# An antibody Fv against a Hyellaceae thiol-disulfide oxidoreductase

The target was a thiol-disulfide oxidoreductase from Hyellaceae, or possibly one domain of it: MKYQVVYDSKCNLCSNFAQILQQFDREQTFSYIPMQDPIALADYGITPTDCEAGMILIEIDNPSRRWQGSAAAEEIASLLPLGDAFIAAYRAIPGMKWLGDRSYEQIRDHRYQWFGERHLQ

The starting heavy chain (HC) and light chain (LC), each numbered sequentially, were: VH: QVQLVQSGAEVKKPGSSVKVSCKASGGTFRNFTISWVRQAPGQGLEWMGWIIIADGLANYAQKFQGRVIITADESSNTAYMELNSLKSEDTAVYYCAKIKSEPLSPYFGSYAYYLDIWGQGTMVTVSS VL: DIVLTQTPLSLPVSLGDQASISCRSSQSLLDSDGNYAIHWYLQKPGQSPKLLIYKDSNRASGVPDRFSGSGSGTDFTLKISRVEAEDLGVYFCSQGRDYTDITFGAGTKLELK

Modelled complex:
């Protein structure tokens, strides 16, 4: 495990993303922490307040290197097979990153309305 | 590496209070969750509560609600457990321990919680 | 609260014996993936408890192979294949399925005959 992914386990979209990512993470590059578990967050130096701006990606060996929101999603994608080339192309297209960032913010802010919510077991 | 060292034994009278300290060394104290567990002579283990150091959030077992106060001081890397209105039945060894969170399943975000590092214990005797 | 019932409460043995300690939970400790939130501690005479087994069958660091945990549903077992003198003490099962509700069994004293 080289990176920690902090995700919203009450959000159907977010949980499905984490499950799908985990299935494609064949080298086990990522580990996963639900933002609803304060003891697990504390073990990795993350507070519930830190989670308010979106999903967090943290490099385990260098925890000062963090990405949040759309930046976290982009970095995760770049760490998957062929993802680096795709993200480079994505960033090279004028206006595409602006659209991606705005789309992420809308999804983040409306995720329960649009995709539903689940209760933790 | 991580060690928890507790304050020394105490003898108390009924109706008084006791405050046991638990000093951490090694690791990053701010990231710890410290639990308190007691053991009466010849008896089993009884969970009392815990504190998440980073935000000061404490939780107490129902049996001790209203009598126990769990606090922490980050500047000294020390957690405290205060038990009020002592009775002879409170005679016990009091342990602090660090909670570890471990995934039960990578797919569902559920965790198991256990006590991986224990202090040496503090004997508290309540007698007339 | 989840109640853990240990049996036996006292287990006299000779060195080299096999030993088996049972823990029964009042509720299932199984998650949806078939994993169990049950843990075992050993308290040697005059010492604090120490983690022995976590998540049913995982040995803590430095715990010898002669210790094994198993179980299903509500019934869990700790086995010692050959008891050594350093294994004497009190064994506690514990559950921590929810961080707000940690409970312990009453303990099983492993002692010489």
């Amino acid at each position: 495990m080289k990176y920690q992914v902090v995700y919203d386990s009450k959000c159907n979209l977010c949980s499905n993303f984490a499950q799908i990512l985990q299935q494609f993470d064949r080298e086990q590059t990522f580990s996963y922490i639900p933002m609803q578990d304060p003891i697990a967050l504390a073990d990795y130096g993350i507070t519930p307040t830190d989670c308010e701006a979106g999903m967090i990606l943290i490099e385990i060996d260098n925890p000062s290197r963090r990405w949040q929101g759309s930046a976290a999603a982009e970095e995760i994608a770049s760490l998957l097979p062929l993802g680096d080339a795709f993200i480079a192309a994505y960033r090279a297209i004028p206006g595409m990153k602006w659209l991606g960032d705005r789309s992420y913010e809308q999804i983040r802010d409306h995720r329960y309305q649009w995709f539903g919510e689940r209760h933790l077991q | 590496q991580v060690q928890l060292v507790q304050s020394g034994a105490e003898v108390k009278k009924p109706g008084s209070s006791v405050k046991v300290s638990c000093k951490a060394s090694g690791g990053t104290f701010r990231n710890f969750t410290i639990s308190w567990v007691r053991q009466a002579p010849g008896q089993g283990l009884e969970w009392m509560g815990w504190i998440i150091i980073a935000d000061g959030l404490a939780n107490y077992a129902q049996k001790f609600q209203g009598r126990v106060i769990i606090t922490a001081d980050e500047s000294s890397n020390t957690a405290y457990m205060e038990l009020n209105s002592l009775k002879s039945e409170d005679t016990a060894v009091y342990y602090c321990a660090k909670i570890k969170s471990e995934p039960l399943s990578p797919y569902f975000g559920s965790y198991a919680y256990y006590l991986d590092i224990w202090g040496q214990g503090t004997m508290v005797t309540v007698s007339s | 609260d989840i109640v853990l019932t240990q049996t036996p409460l006292s287990l006299p043995v000779s060195l080299g014996d096999q030993a088996s300690i049972s823990c029964r939970s009042s509720q299932s400790l199984l998650d949806s993936d078939g994993n169990y939130a049950i843990h075992w501690y050993l308290q040697k005479p005059g010492q604090s408890p120490k983690l022995l087994i976590y998540k049913d069958s995982n040995r803590a660091s430095g715990v010898p192979d002669r210790f094994s945990g198993s179980g299903s549903g509500t019934d869990f077992t700790l086995k010692i294949s050959r008891v050594e003198a350093e294994d004497l003490g009190v064994y506690f099962c514990s559950q921590g399925r929810d961080y707000t509700d940690i409970t312990f069994g009453a303990g099983t004293k492993l002692e010489l005959k």

Every structure and binding outcome here was predicted by computation, not measured.

## CDR-H1 and target I39

Round 1 tried HC T33N, and honestly, the prediction looked like a wash. The threonine had rested against target I39. Asparagine kept that contact and added a hydrogen bond to the I39 backbone, perhaps gaining little because polar groups must give up water to form such bonds. The parent sequence kept T33.

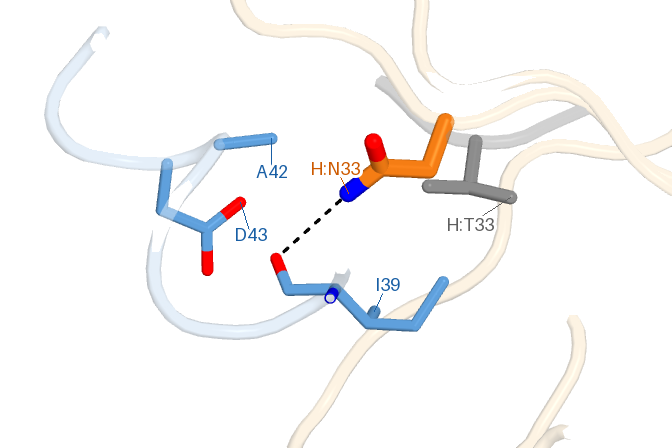
HC T33N near target I39, A42 and D43, with the old side chain gray, the new one orange and target residues blue. The close-ups each come from a single predicted structure, whose polar contacts are dashed; the text goes by what most predictions agree on, which may be fewer bonds.

The short version for round 2, HC T33M: worse predicted binding. The model could not place this variant reliably, so its contacts were unknown. Since threonine and asparagine both fitted beside target I39, methionine may simply have been too long. It was dropped.

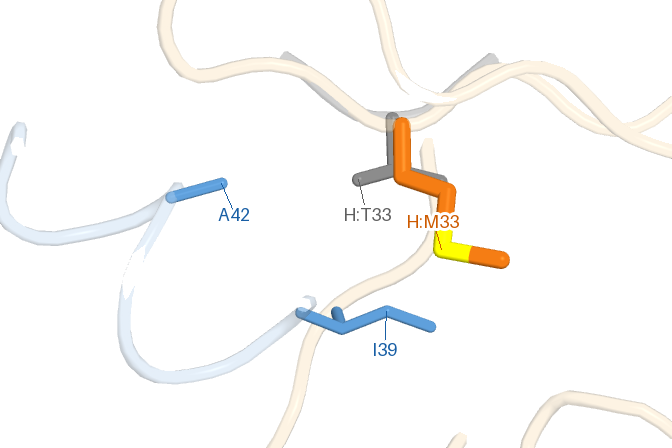
HC T33M laid onto the earlier pose, with target I39 and A42.

## The CDR-H3 loop and its neighbors

For HC Y111Q, in round 3, predicted binding was steady. Glutamine preserved the tyrosine's hydrogen bond to the backbone of target Y32 but lost the ring's contacts with P34, D37 and A40. Meanwhile HC F108 settled against target Y7, A18 and Y32, possibly compensating. The substitution was not kept.

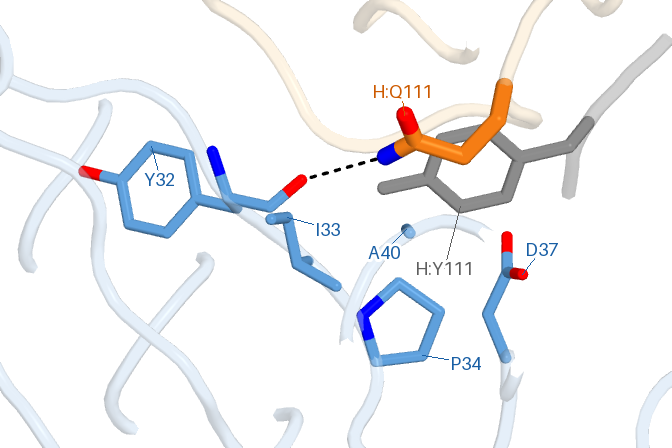
HC Y111Q with target Y32, I33, P34, D37 and A40.

According to the structural model, round 4's HC I99E decreased binding. The isoleucine had leaned on target I39, and the glutamate variant had no dependable pose. Burying a charge against a hydrocarbon side chain is costly, which offered a plausible reason. I99 stayed.

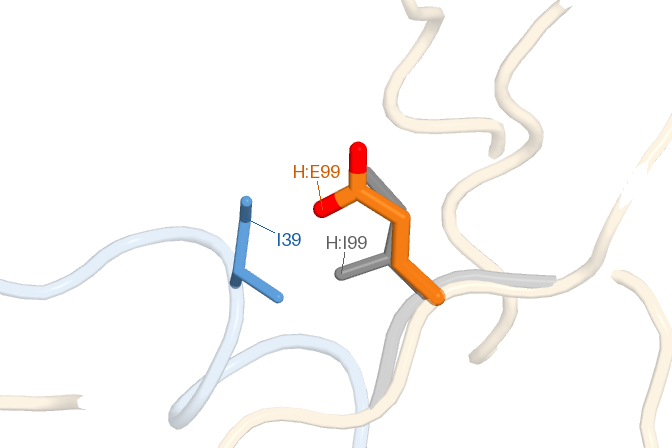
HC I99E laid onto the earlier pose, with target I39.

Round 5 combined HC S101F + HC Y107L + LC Y99Q, and the prediction looked like a step backward. In the parent sequence, HC S101 met target I39 and A40, HC Y107 met Q22, and LC Y99 met P38 and I39. The variant's placement was too uncertain to read, and no single substitution could be blamed. All were discarded.

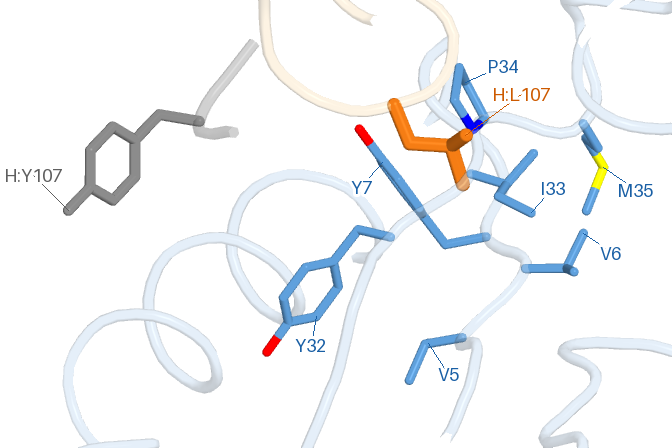
HC Y107L laid onto the earlier pose, with target V5 to Y7 and Y32 to M35.

## Around target P38 and I39

The short version for round 6, HC N31S + HC I52V + LC Y99E: binding was expected to be worse. HC N31 had only grazed target A42 to G45, while HC I52 and LC Y99 both lay against P38 and I39. No trustworthy pose emerged. Glutamate beside that nonpolar pair, and near the acidic D37, was a reasonable but unproven suspect. The parent sequence stood.

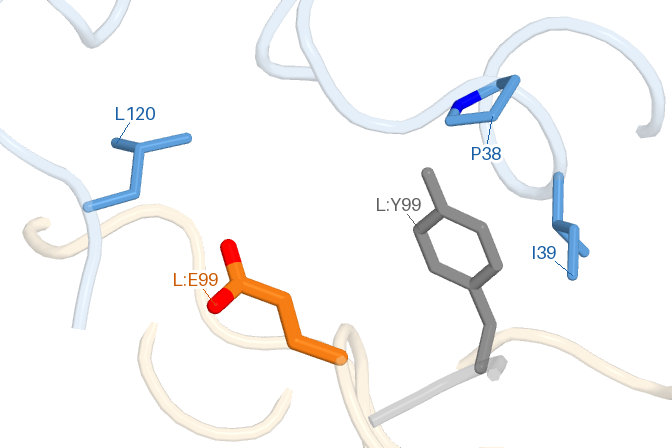
LC Y99E laid onto the earlier pose, with target P38, I39 and L120.

For HC S101K, in round 7, predicted binding was lower. The small serine had tucked against target I39 and A40, and the model found no convincing arrangement with lysine. Phenylalanine here had also been part of a losing combination, so the site may have lacked room for large side chains. S101 remained.

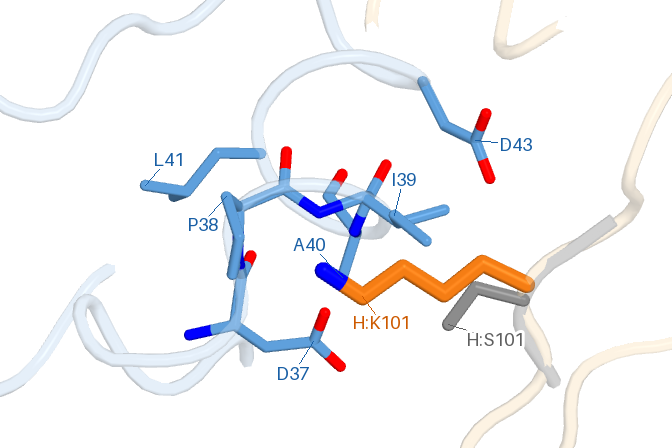
HC S101K laid onto the earlier pose, with target D37 to L41 and D43.

According to the model, HC I52V on its own increased binding in round 8. Isoleucine had touched target P38 and I39. Valine, one carbon smaller, touched only P38, which HC L57 now reached too. The trim may have let CDR-H2 sit more snugly around the proline. This became the parent sequence, and it suggested that round 6 had suffered from its other substitutions.

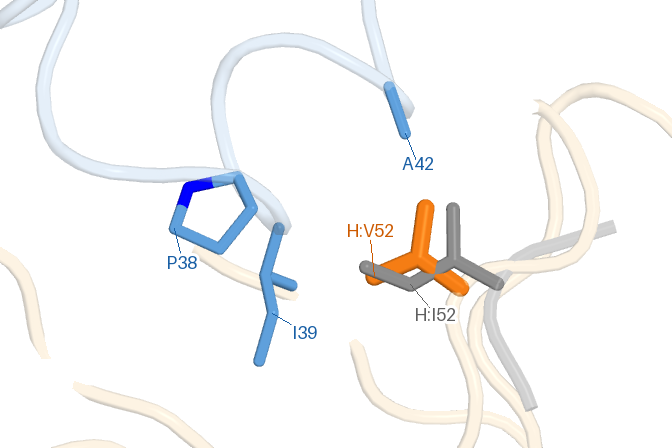
HC I52V with target P38, I39 and A42.

## CDR-H3 along target Y7, Q22 and Y32

Round 9 tested HC Y107G, and honestly, it looked like a wash in the model. The tyrosine had lain against target Q22, whereas glycine only brushed Q22, F30 and Y32. The ring apparently contributed little, but removing it brought no gain, so it stayed.

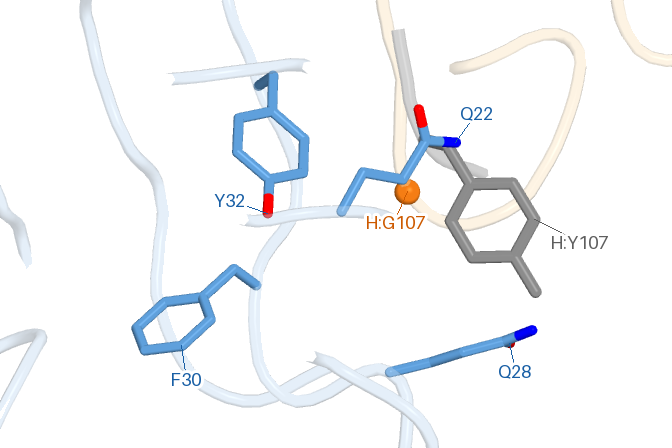
HC Y107G with target Q22, Q28, F30 and Y32.

The short version for round 10, HC G109S: predicted binding was weaker. Glycine's backbone had hydrogen-bonded to target Y7. Serine touched Y7 and Y32 but lost that bond. Glycine can adopt backbone angles that other residues find awkward, and the bond may have depended on this freedom. G109 was retained.

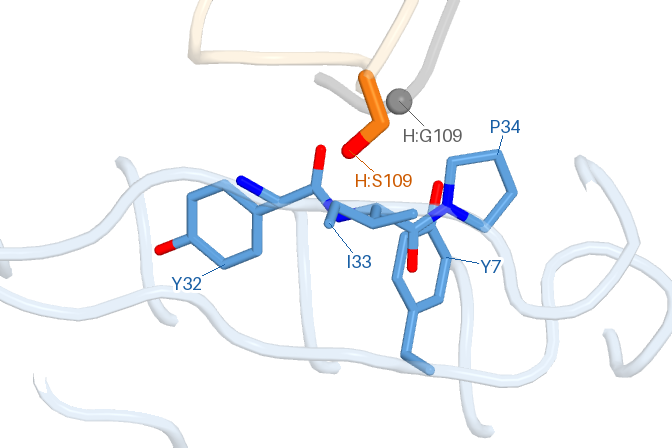
HC G109S with target Y7, Y32, I33 and P34.

For round 11's HC F32L + HC A54I + HC Y111R, predicted binding was higher. HC position 32 had no lasting target contact before or after. At HC 54, isoleucine reached target G45 and T47, where alanine had made no consistent contact.

HC R111 kept the tyrosine's hold on the target Y32 backbone and A40, gave up I33 and P34, and formed a salt bridge with D37. Both the added nonpolar surface and the charge pairing could have helped, but their shares could not be separated. All three substitutions entered the parent sequence.

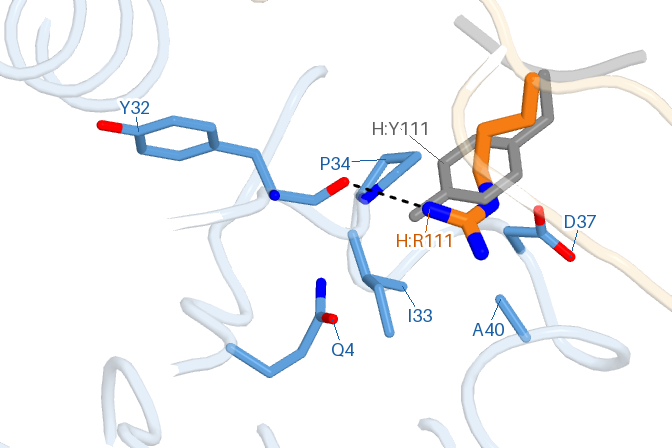
HC Y111R with target Q4, Y32, I33, P34, D37 and A40.

According to the model, HC F108S left binding essentially unaffected in round 12. Phenylalanine had covered target Y7, A18, Q19 and Y32, with its backbone hydrogen-bonded to Q22. Serine merely skimmed Y7. The contacts did not explain why such a loss cost so little, and F108 stayed in place.

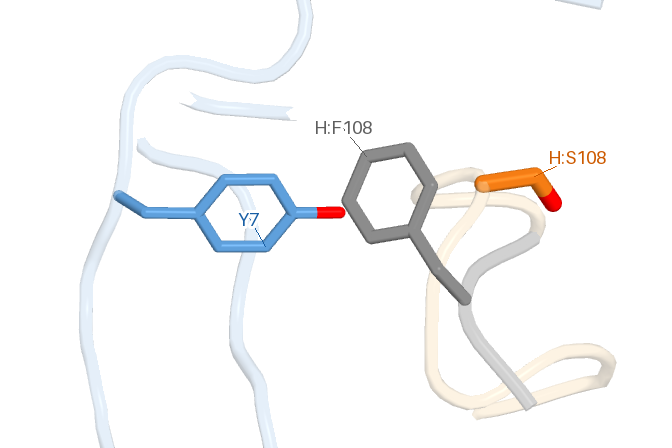
HC F108S with target Y7, the old binder laid onto the new pose.

Round 13 brought HC Y107N + HC F108R + LC Y99F, and the prediction looked like a wash. HC N107 made a backbone hydrogen bond to target Q22, while HC R108 lost the ring's broad contact and hardly reached Q19 and Q22. LC F99 still met P38 and I39, but lost the tyrosine's contact with D37 and its hydrogen bond to the Q36 backbone. Elsewhere, HC D55 picked up target T47. Gains and losses may have cancelled, and nothing was carried forward.

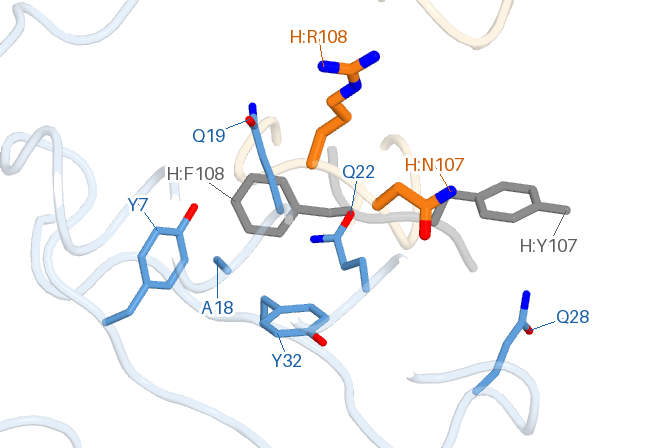
HC F108R + HC Y107N with target Y7, A18, Q19, Q22, Q28 and Y32.

## CDR-H1, CDR-H3 and CDR-L3 across the site

The short version for round 14, HC N31V + HC T33N + HC P106L: much worse predicted binding. HC N31 had been at the fringe of target A42 to G45, HC T33 against I39, and HC P106 loosely near M1, Q22 and Q28. The variant could not be positioned with confidence. T33N had been harmless in an earlier parent sequence, so suspicion leaned toward the other two, perhaps through the loss of proline's restraint on the loop. The set was rejected.

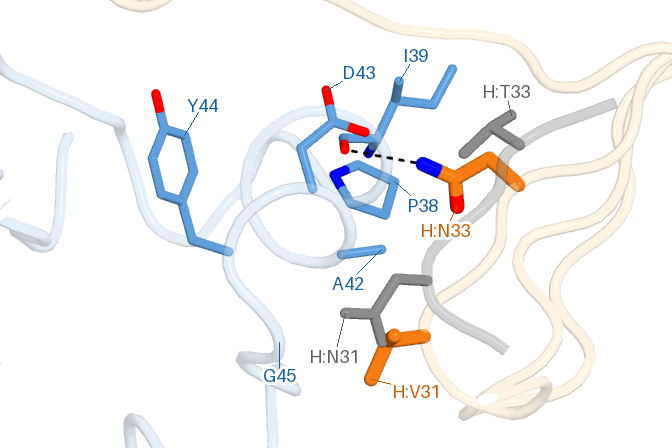
HC N31V + HC T33N with target P38, I39 and A42 to G45.

For LC Y99M, in round 15, predicted binding was higher. Methionine kept the contacts with target P38 and I39 while giving up D37 and the hydrogen bond to the Q36 backbone. HC S101 gained a hydrogen bond to D37 and contact with I39, and HC R111 reached P34.

A flexible, nonpolar side chain may have suited this patch while letting CDR-H3 settle closer. That reading fitted the other variants, although all came in combinations: those with glutamine or glutamate had fared worse, and the one with phenylalanine had held level. LC M99 joined the parent sequence.

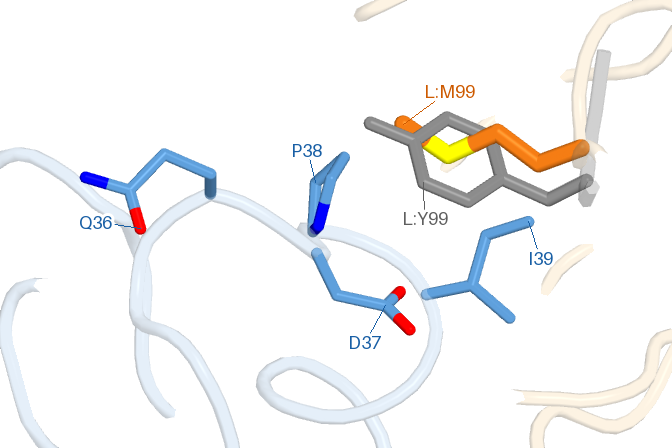
LC Y99M with target Q36, D37, P38 and I39.

According to the model, HC Y107G left binding unchanged when tried on this parent sequence in round 16. The ring's contact with target Q22 gave way to glancing approaches to M1, Q22 and Y32, and HC N31 gained contact with D43. Again the tyrosine seemed dispensable, but the substitution was not adopted.

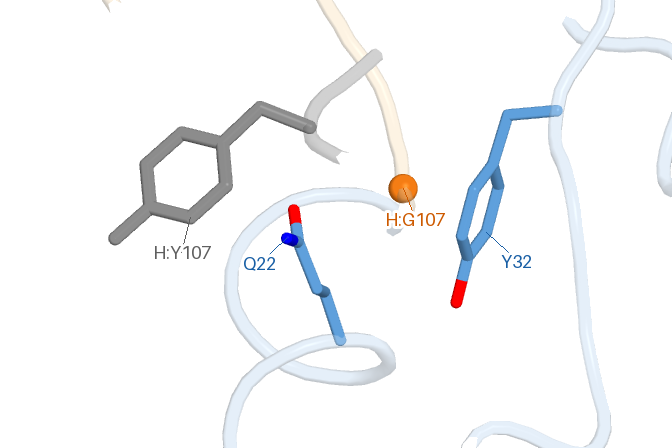
HC Y107G with target Q22 and Y32.

Round 17 tried HC I99L + HC P103A + HC Y107G, and honestly, the prediction looked like a wash. Leucine met target I39 as isoleucine had, consistent with a need for nonpolar surface there. HC 103 had no sustained target contact as either residue, and HC G107 again largely let go of Q22. HC V52 gained I39, and the HC F108 backbone bonded to Q22. The parent sequence was kept.

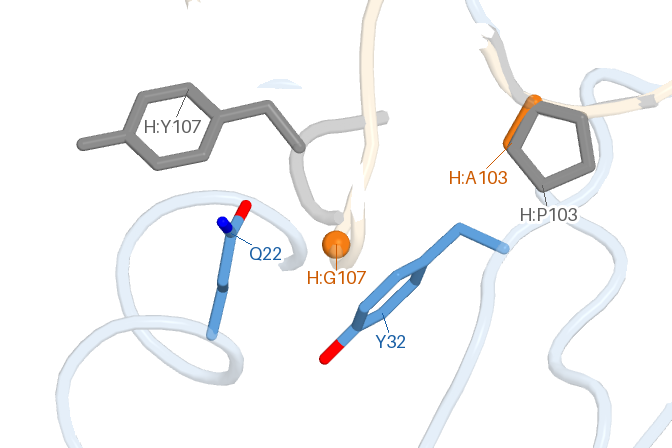
HC Y107G + HC P103A with target Q22 and Y32.

## What the predictions favor at this site

The best design came from round 15 and carried HC F32L + HC I52V + HC A54I + HC Y111R + LC Y99M. It was predicted to bind far better than the start, with moderate confidence in its interface.

Its sequence was: VH: QVQLVQSGAEVKKPGSSVKVSCKASGGTFRNLTISWVRQAPGQGLEWMGWIVIIDGLANYAQKFQGRVIITADESSNTAYMELNSLKSEDTAVYYCAKIKSEPLSPYFGSRAYYLDIWGQGTMVTVSS VL: DIVLTQTPLSLPVSLGDQASISCRSSQSLLDSDGNYAIHWYLQKPGQSPKLLIYKDSNRASGVPDRFSGSGSGTDFTLKISRVEAEDLGVYFCSQGRDMTDITFGAGTKLELK

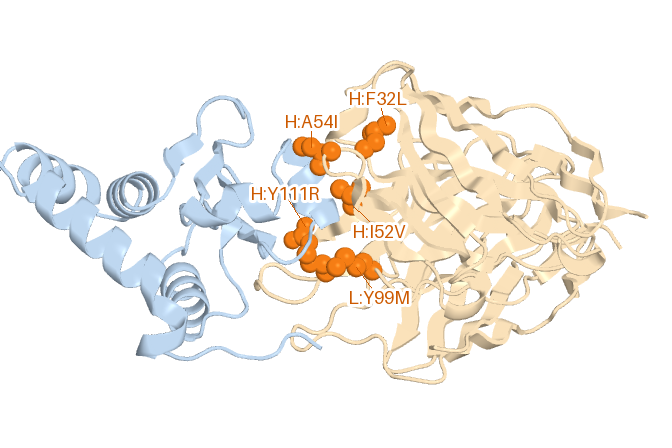
The whole final complex, with the target pale blue, the binder pale orange and side chains that differ from the start as orange spheres.

The predictions favored a close, mostly nonpolar fit around target P38 and I39, supplied by HC T33, W50, V52, L57 and I99 and LC M99. Valine beat isoleucine at HC 52, and methionine beat tyrosine at LC 99. HC I54 and D55 extended the contact toward target T47.

Target D37 was met by polar partners: a small hydrogen-bonding serine at HC 101, tyrosine at HC 113 and a salt-bridging arginine at HC 111, though the arginine was never tested alone. Every residue tried at HC 111 bonded to the target Y32 backbone. Farther along the loop, glycine was preferred at HC 109, while the rings at HC 107 and 108 could each be removed at little predicted cost.

The predictions argued against long or bulky side chains at HC 33 and 101, against glutamate at HC 99 and, less certainly, against glutamate or glutamine at LC 99.